# Side-chain swaps in a nanobody against a WD40/YVTN/BNR-like repeat protein

The target is a WD40/YVTN/BNR-like repeat-containing protein from Actinomycetes.

Target sequence: MSDPVDGKFRILSTSNGGRSWSVLPSVGMPDTTGEGAFAASGDCLVTAGRSAFIITGGAQSRVLRSDDRGRTWTTAASAIPAGDAAGGFALAFADPRHGIVVGGDFADPTDNTDAAAYTRDGGRTWTGGIDLTHVGEDVAFVGGGHRVAIATGTYRGSSGTSLTRDGGRTWQRLSDQGFHAVKCVPGGTCWGAGATGQVGVLRIR

Starting nanobody and initial template, numbered sequentially: EVQLVESGGGLVQAGGSLRLSCVASGIISLLFPVAWYRQPPGNERDWVATILPFSTKYADSVKGRFTVSRDNAKNTLYLQMNSLEPEDTATYYCWDEYYDIWGQGTLVTVSS

The two are predicted to dock like this:
Amino acid sequence: MSDPVDGKFRILSTSNGGRSWSVLPSVGMPDTTGEGAFAASGDCLVTAGRSAFIITGGAQSRVLRSDDRGRTWTTAASAIPAGDAAGGFALAFADPRHGIVVGGDFADPTDNTDAAAYTRDGGRTWTGGIDLTHVGEDVAFVGGGHRVAIATGTYRGSSGTSLTRDGGRTWQRLSDQGFHAVKCVPGGTCWGAGATGQVGVLRIR
Amino acid sequence: EVQLVESGGGLVQAGGSLRLSCVASGIISLLFPVAWYRQPPGNERDWVATILPFSTKYADSVKGRFTVSRDNAKNTLYLQMNSLEPEDTATYYCWDEYYDIWGQGTLVTVSS
Repeated sequence: MSDPVDGKFRILSTSNGGRSWSVLPSVGMPDTTGEGAFAASGDCLVTAGRSAFIITGGAQSRVLRSDDRGRTWTTAASAIPAGDAAGGFALAFADPRHGIVVGGDFADPTDNTDAAAYTRDGGRTWTGGIDLTHVGEDVAFVGGGHRVAIATGTYRGSSGTSLTRDGGRTWQRLSDQGFHAVKCVPGGTCWGAGATGQVGVLRIR
Repeated sequence: EVQLVESGGGLVQAGGSLRLSCVASGIISLLFPVAWYRQPPGNERDWVATILPFSTKYADSVKGRFTVSRDNAKNTLYLQMNSLEPEDTATYYCWDEYYDIWGQGTLVTVSS
């Protein structure tokens, strides 16, 4: 996926294992003028089952969903406040129905009100109004279920890592150490990658 | 490891144009926020423009004359400078605010 061209994100597709790529027709992509996707963690585009999801910020913060391998997309408000440097930065899905979005505002990174939202209907609606205590740059589910996840971020005086055990409804701050990206493996071990090459390891029981 | 390298500086007449480049290496793609700063001779570093995650902002002194653009395929940011004035003489730096990494700078001299 690339930044919008003529008001639409461009989706590249391969059917031969990456040996060649083509740009999908844009007719199935909604207008995304003034919107962008944050690429730092790589989790602005994710998949769950046959569904693909994109989180945006800027003029609006929305979650785009495709059930046809990127040919057509539907939209839903992410419940994350939007702005020039604000919106959803990353999302994760534990399964095709349960997901979490995190975000923030790089113009006011110490204000993390409404920085998280969750879905239980596969991204068709999002429940927001959920605060973090740091920017939400990345989020990852832990283990095999949909209740436990880690959110992390670090930017200009706003840094931390937080845990949810209720699918994104409430968050507990675990550490003042934040990372730009997090990945978790089955069994509860999570890896964070931070500024200047820092790497963190966290085991969730 | 991220490294930023500016290029395209040089001597130009007042009223002229110049395009600077900032090429990132050691990463797969440029990350935002990224900024251009300049340091006039004998002065402190001044902000010029910032590419934020979802927008671009300019200092008032350069609005309408300078434009930032990017080429993601080349992992490169550009600063197009038009209608240059002697007061634009400076060493120009790009700064990846996300990683807190500066380039070494490229000198622009605008002659009257």

All structures and outcomes are computed rather than measured, with each swap's effect inferred from a predicted interface.

## Phe32→Leu and Ser55→Asn

With Phe32→Leu in CDR1 and Ser55→Asn in CDR2, the predicted effect is neutral, and the template stays. Leu32, like the phenylalanine, only grazes the target's Phe38 and Phe106. Asn55 hydrogen-bonds to the target's Asp84, whose backbone the serine bonded, so similar contacts replace the old ones.

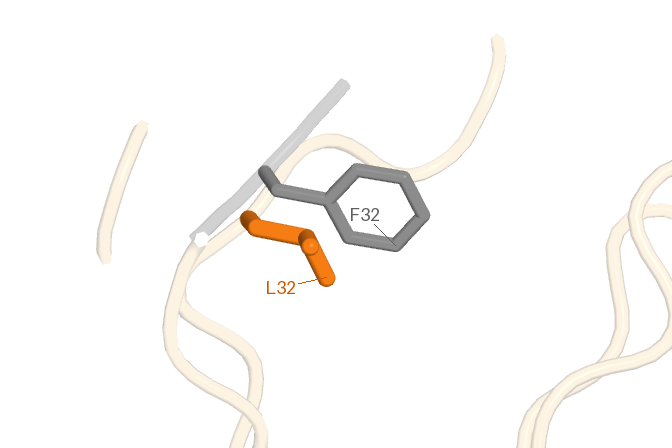
Phe32→Leu, with no target residue near enough to draw; close-ups show old side chains gray, new ones orange and target residues blue. These views use one predicted model apiece and draw its polar contacts as dashes; the discussion ignores those that don't recur across predictions.

## Ser55→Ala and Tyr98→Asn

Pairing Ser55→Ala with Tyr98→Asn in CDR3 has a positive predicted effect, and this design becomes the template. Ala55 rests on the target's Asp84 without the serine's hydrogen bond. Tyr98 bonded to the target's Glu137 and His180; the shorter Asn98 instead lies against Tyr155 and Arg156 and bonds to the arginine's backbone. The binder's Glu97 also packs against Arg156. A closer CDR3 fit may explain the gain, though neither swap is tested alone.

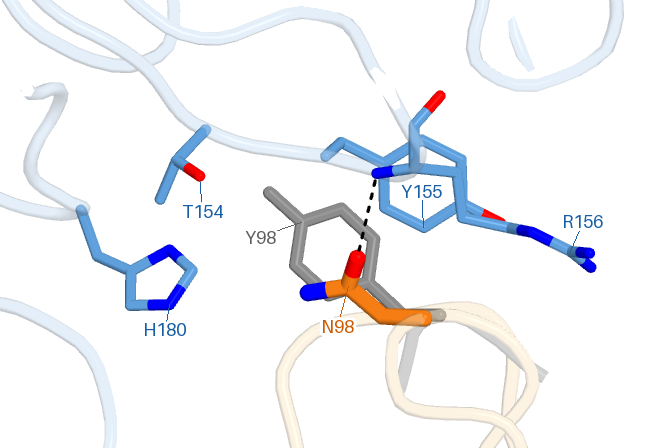
Tyr98→Asn near the target's Tyr155, Arg156 and His180, with the old binder laid onto the new pose.

## Ile27→Thr and Pro33→Asp

The CDR1 swaps Ile27→Thr and Pro33→Asp have a negative predicted effect and are dropped. Thr27 bonds to the backbone of the target's Gly197, where isoleucine had no stable partner. Asp33 keeps the proline's contact with the target's Tyr155, adding a hydrogen bond to it and a salt bridge to Arg156. The binder's Pro53 loses the target's Phe89. The added bonds may not repay the cost of stripping water from polar groups.

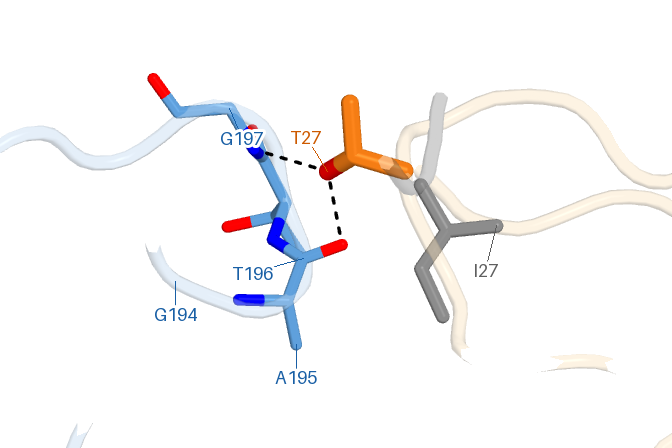
Ile27→Thr beside the target's Ala195, Thr196 and Gly197.

## Pro53→Phe and Phe54→Trp

Enlarging CDR2 through Pro53→Phe and Phe54→Trp leaves the prediction essentially unchanged, so the template is retained. Phe53 touches the same residues as proline. Trp54 occupies the phenylalanine's pocket, lined by the target's Gly36, Gly57, Gly58, Ala86 and Phe89, and keeps the backbone bond to Asp84, but loses Ala37 and Gly87. Elsewhere, new packing in CDR1 and CDR2 may offset losses in CDR3.

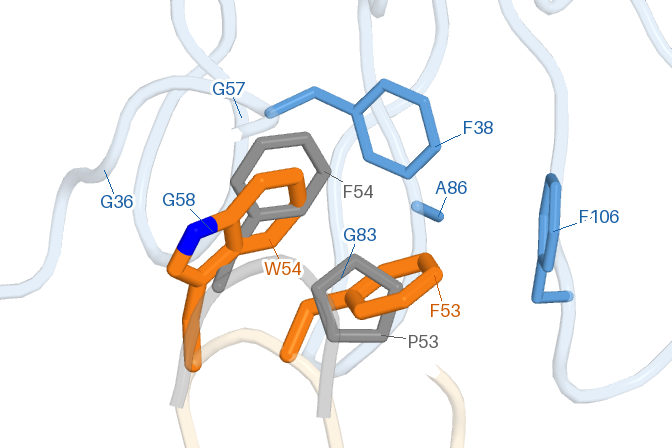
Pro53→Phe and Phe54→Trp among the target's Gly36, Phe38, Gly57, Gly58, Ala86 and Phe106.

## Phe54→Tyr and Tyr99→Leu

For Phe54→Tyr with Tyr99→Leu, the predicted effect is negative, and neither swap is kept. Tyr54 stays in the pocket and adds a bond to the backbone of the target's Gly88. Leu99 gives up the tyrosine's bond to the target's His180 and its packing on Ala195. Either that loss or burial of a hydroxyl in the largely nonpolar pocket could be responsible.

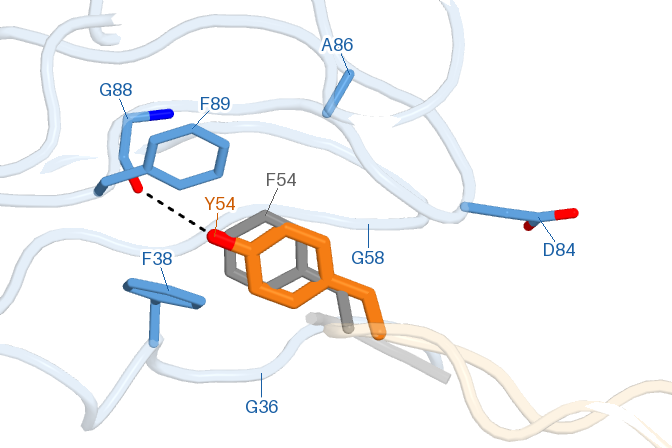
Phe54→Tyr among the target's Gly36, Phe38, Ala86, Gly88 and Phe89.

## Leu52→Gly and Asn98→Tyr

Leu52→Gly with Asn98→Tyr also gives a negative predicted effect, leaving the template in place. The binder can no longer be positioned reliably, so new contacts are unknown. Leu52 only brushed the target's Asp84, but glycine may loosen CDR2, while Tyr98 removes the asparagine that bonded to the backbone of the target's Arg156.

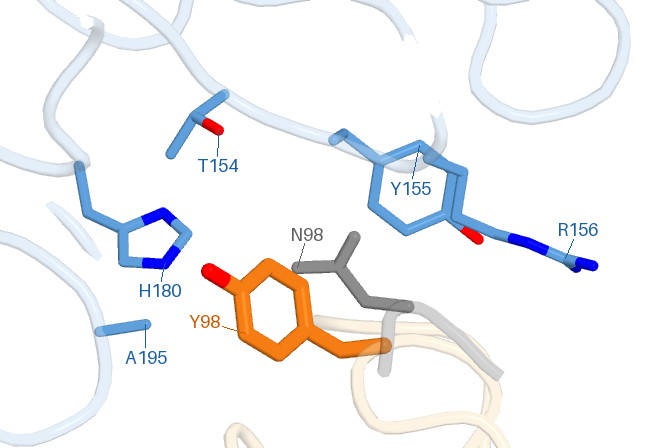
Asn98→Tyr near the target's Tyr155, Arg156, His180 and Ala195.

## Phe32→Tyr and Tyr99→Thr

The predicted effect of Phe32→Tyr and Tyr99→Thr is positive, and both enter the template. Tyr32 keeps the phenylalanine's packing on the target's Phe38 and Phe106, extends it to Ala40 and Tyr155, and hydrogen-bonds to Glu137 and His180. Tyrosine suits this site because its ring meets aromatic neighbors while its hydroxyl finds polar partners. Thr99 has no lasting contact, so Tyr32 plausibly takes over at His180, and the bond from the binder's Tyr99 appears dispensable here.

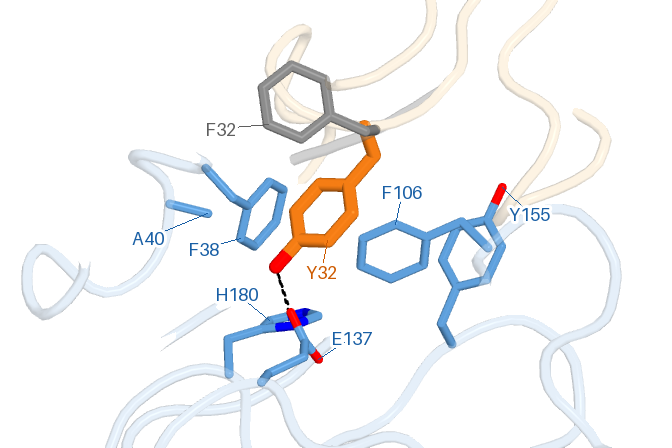
Phe32→Tyr among the target's Phe38, Phe106, Glu137, Tyr155 and His180.

## Leu30→Ile, Pro33→Ile and Glu97→His

Together, Leu30→Ile, Pro33→Ile and Glu97→His produce a positive predicted effect and define the next template. Ile30 reaches the target's His180, whereas leucine had no steady partner. Ile33 keeps the target's Phe106 and trades Tyr155 for Ala107, a nonpolar patch suited to a branched side chain.

His97 gives up the glutamate's salt bridge to the target's Arg156 but keeps the bond to Tyr155, packs on both, and bonds to Arg156 through its backbone. The binder's Asn98 gains a backbone bond to Tyr155. Close fit may matter more than charge pairing here, although the swaps cannot be credited separately.

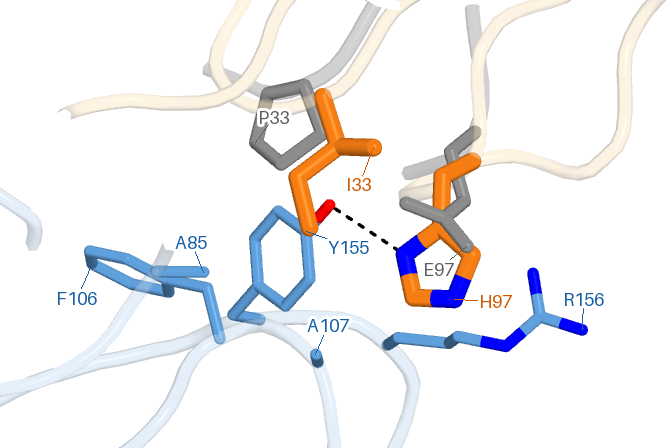
Glu97→His and Pro33→Ile near the target's Phe106, Ala107, Tyr155 and Arg156.

## Ile30→Val and Pro53→Ala

Trimming with Ile30→Val and Pro53→Ala is negative in the prediction, and the design is set aside. Val30 keeps the target's His180 and adds Tyr155, while Ala53 packs on Ala85 as proline did. These contacts do not explain the decline; lost proline rigidity is one possibility.

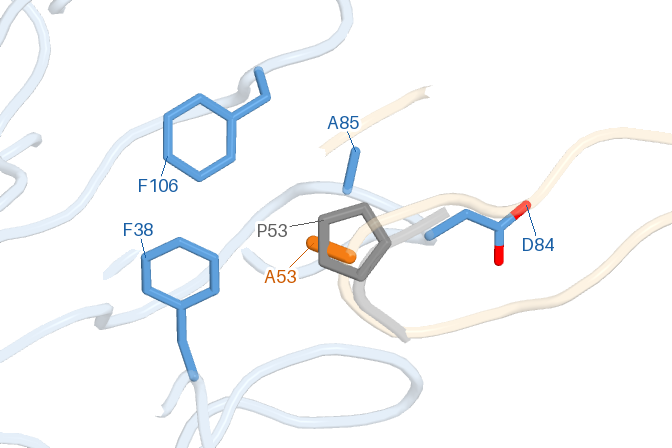
Pro53→Ala near the target's Phe38, Asp84, Ala85 and Phe106.

## His97→Tyr and Asn98→Met

His97→Tyr and Asn98→Met have a strongly negative predicted effect and are discarded. Tyr97 preserves the histidine's packing but loses its bond to the target's Tyr155. Met98 still touches Tyr155 but no longer bonds to it or to Arg156. Packing alone appears insufficient along this edge.

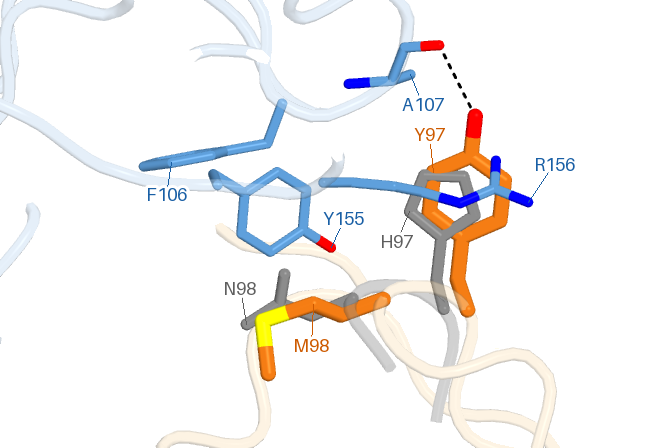
His97→Tyr and Asn98→Met beside the target's Tyr155 and Arg156.

## Tyr32→Phe and Phe54→Tyr

Under Tyr32→Phe and Phe54→Tyr, the predicted effect is strongly negative, so the template stands. Lacking a hydroxyl, Phe32 cannot bond to the target's Glu137 and His180. Tyr54 keeps the backbone bond to the target's Asp84 but loses Ala37, Ala86 and Phe89, suggesting a shallower seat. The design removes a hydroxyl that had partners and adds one that finds none, and either change may hurt.

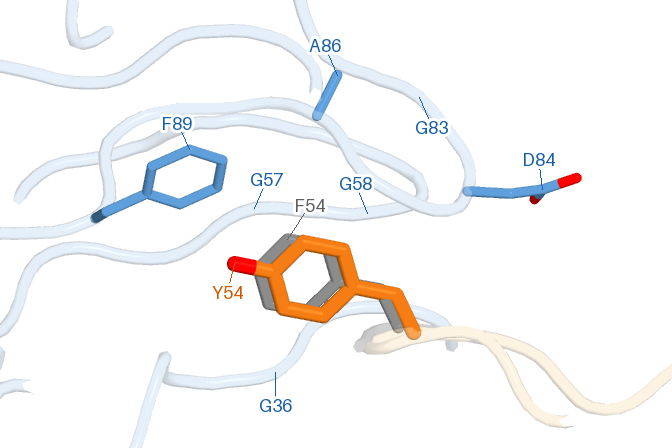
Phe54→Tyr near the target's Gly36, Gly57, Gly58, Asp84, Ala86 and Phe89.

## Ile33→Pro and Asn98→Tyr

Restoring the starting residues with Ile33→Pro and Asn98→Tyr carries a large negative predicted effect and is not adopted. The binder shifts on the target. Pro33 leaves the target's Phe106 and Ala107 for Tyr155, and Tyr98 merely skims Ala195, forfeiting the asparagine's bonds. The binder's Tyr32 and His97 lose contacts too, suggesting that these loops support each other's placement.

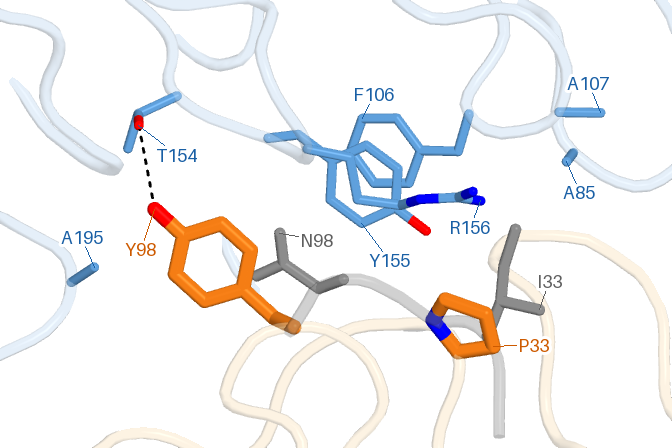
Asn98→Tyr and Ile33→Pro near the target's Phe106, Ala107, Tyr155, Arg156 and Ala195.

## Tyr32→Asn, Ile33→Leu and Phe54→Arg

The combination of Tyr32→Asn, Ile33→Leu and Phe54→Arg has a sharply negative predicted effect and is rejected. No reliable binding arrangement emerges. Asparagine is probably too short to span the tyrosine's site, and arginine would bring charge into the nonpolar pocket. The conservative Leu33 swap cannot be judged separately.

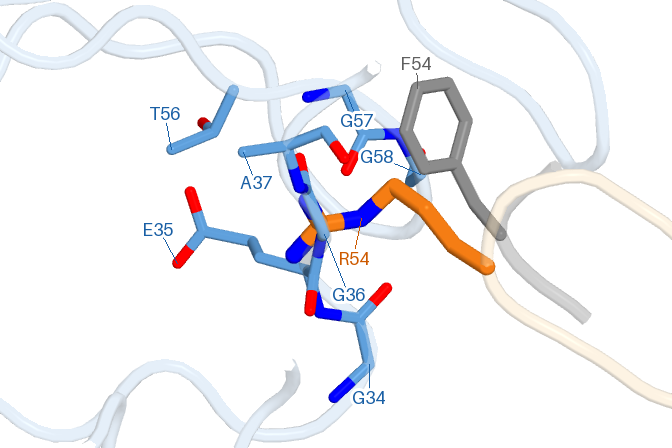
Phe54→Arg near the target's Glu35, Gly36, Gly57 and Gly58, with the variant laid onto the template's pose.

## Tyr32→Trp and Pro53→Lys

With Tyr32→Trp and Pro53→Lys, the predicted effect is again strongly negative, and the template is unchanged. Trp32 retains the target's Phe38 and Phe106 but loses the bonds to Glu137 and His180. Lys53 leaves the target's Ala85 and only grazes Ala37 and Asp84, forming no salt bridge. The binder's Phe54 loses Ala37, Ala85 and Ala86, as if partly lifted from its pocket.

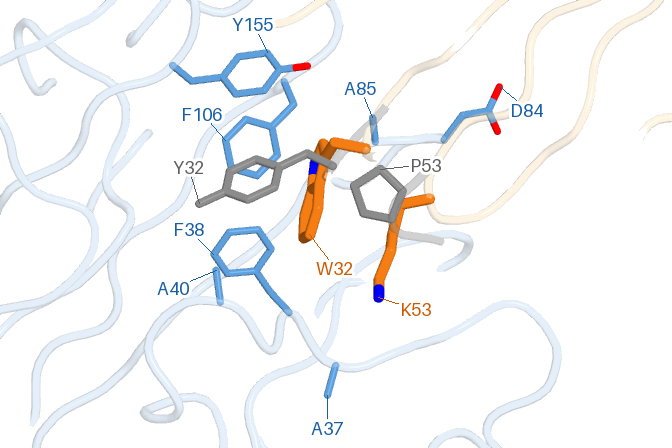
Tyr32→Trp and Pro53→Lys near the target's Phe38, Asp84, Ala85, Phe106 and Tyr155.

## Leu52→Pro and Ala55→Gly

A strongly negative predicted effect follows Leu52→Pro and Ala55→Gly, and neither is carried forward. Pro52 packs on the target's Asp84 as leucine did, but Gly55 loses the alanine's contact there, and the binder's Phe54 loses the target's Phe89. Proline restricts the backbone and glycine frees it, so either may distort the turn presenting Phe54.

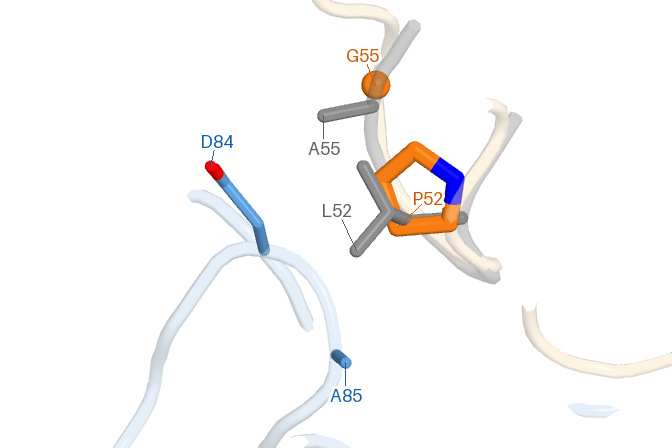
Leu52→Pro and Ala55→Gly beside the target's Asp84 and Ala85.

## What the predictions favor

The best design is the last template, which carries Leu30→Ile, Phe32→Tyr, Pro33→Ile, Ser55→Ala, Glu97→His, Tyr98→Asn and Tyr99→Thr. Its interface is confidently modelled and predicted to be far better than the starting one.

Final sequence: EVQLVESGGGLVQAGGSLRLSCVASGIISILYIVAWYRQPPGNERDWVATILPFATKYADSVKGRFTVSRDNAKNTLYLQMNSLEPEDTATYYCWDHNTDIWGQGTLVTVSS

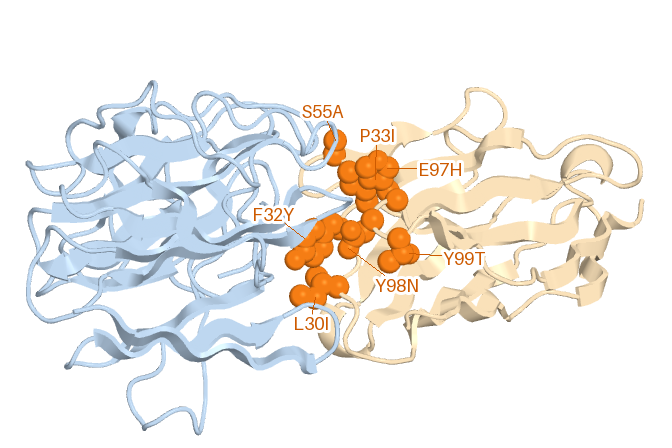
The final complex, with the target pale blue, the binder pale orange and side chains differing from the start as orange spheres.

Because the swaps come in groups, individual preferences remain inferences. In CDR1, the predictions favor tyrosine at binder position 32, with its ring against the target's Phe38 and Phe106 and its hydroxyl reaching Glu137 and His180. Isoleucines at 30 and 33 supply nonpolar packing on the target's His180 and on Phe106 and Ala107, respectively.

In CDR2, they favor phenylalanine at 54 for the glycine- and alanine-rich pocket, with tryptophan tolerated alongside Phe53. The binder's Leu52, Pro53 and Ala55 frame this anchor, and its Lys57 pairs with the target's Asp84. In CDR3, they favor compact hydrogen-bonding residues, His97 and Asn98, against the target's Tyr155 and Arg156.

The predictions argue against replacing the binder's Tyr32, placing a hydroxyl or charge at 54, putting glycine or proline at 52, and using bulky residues at 98 that give up the asparagine's bonds.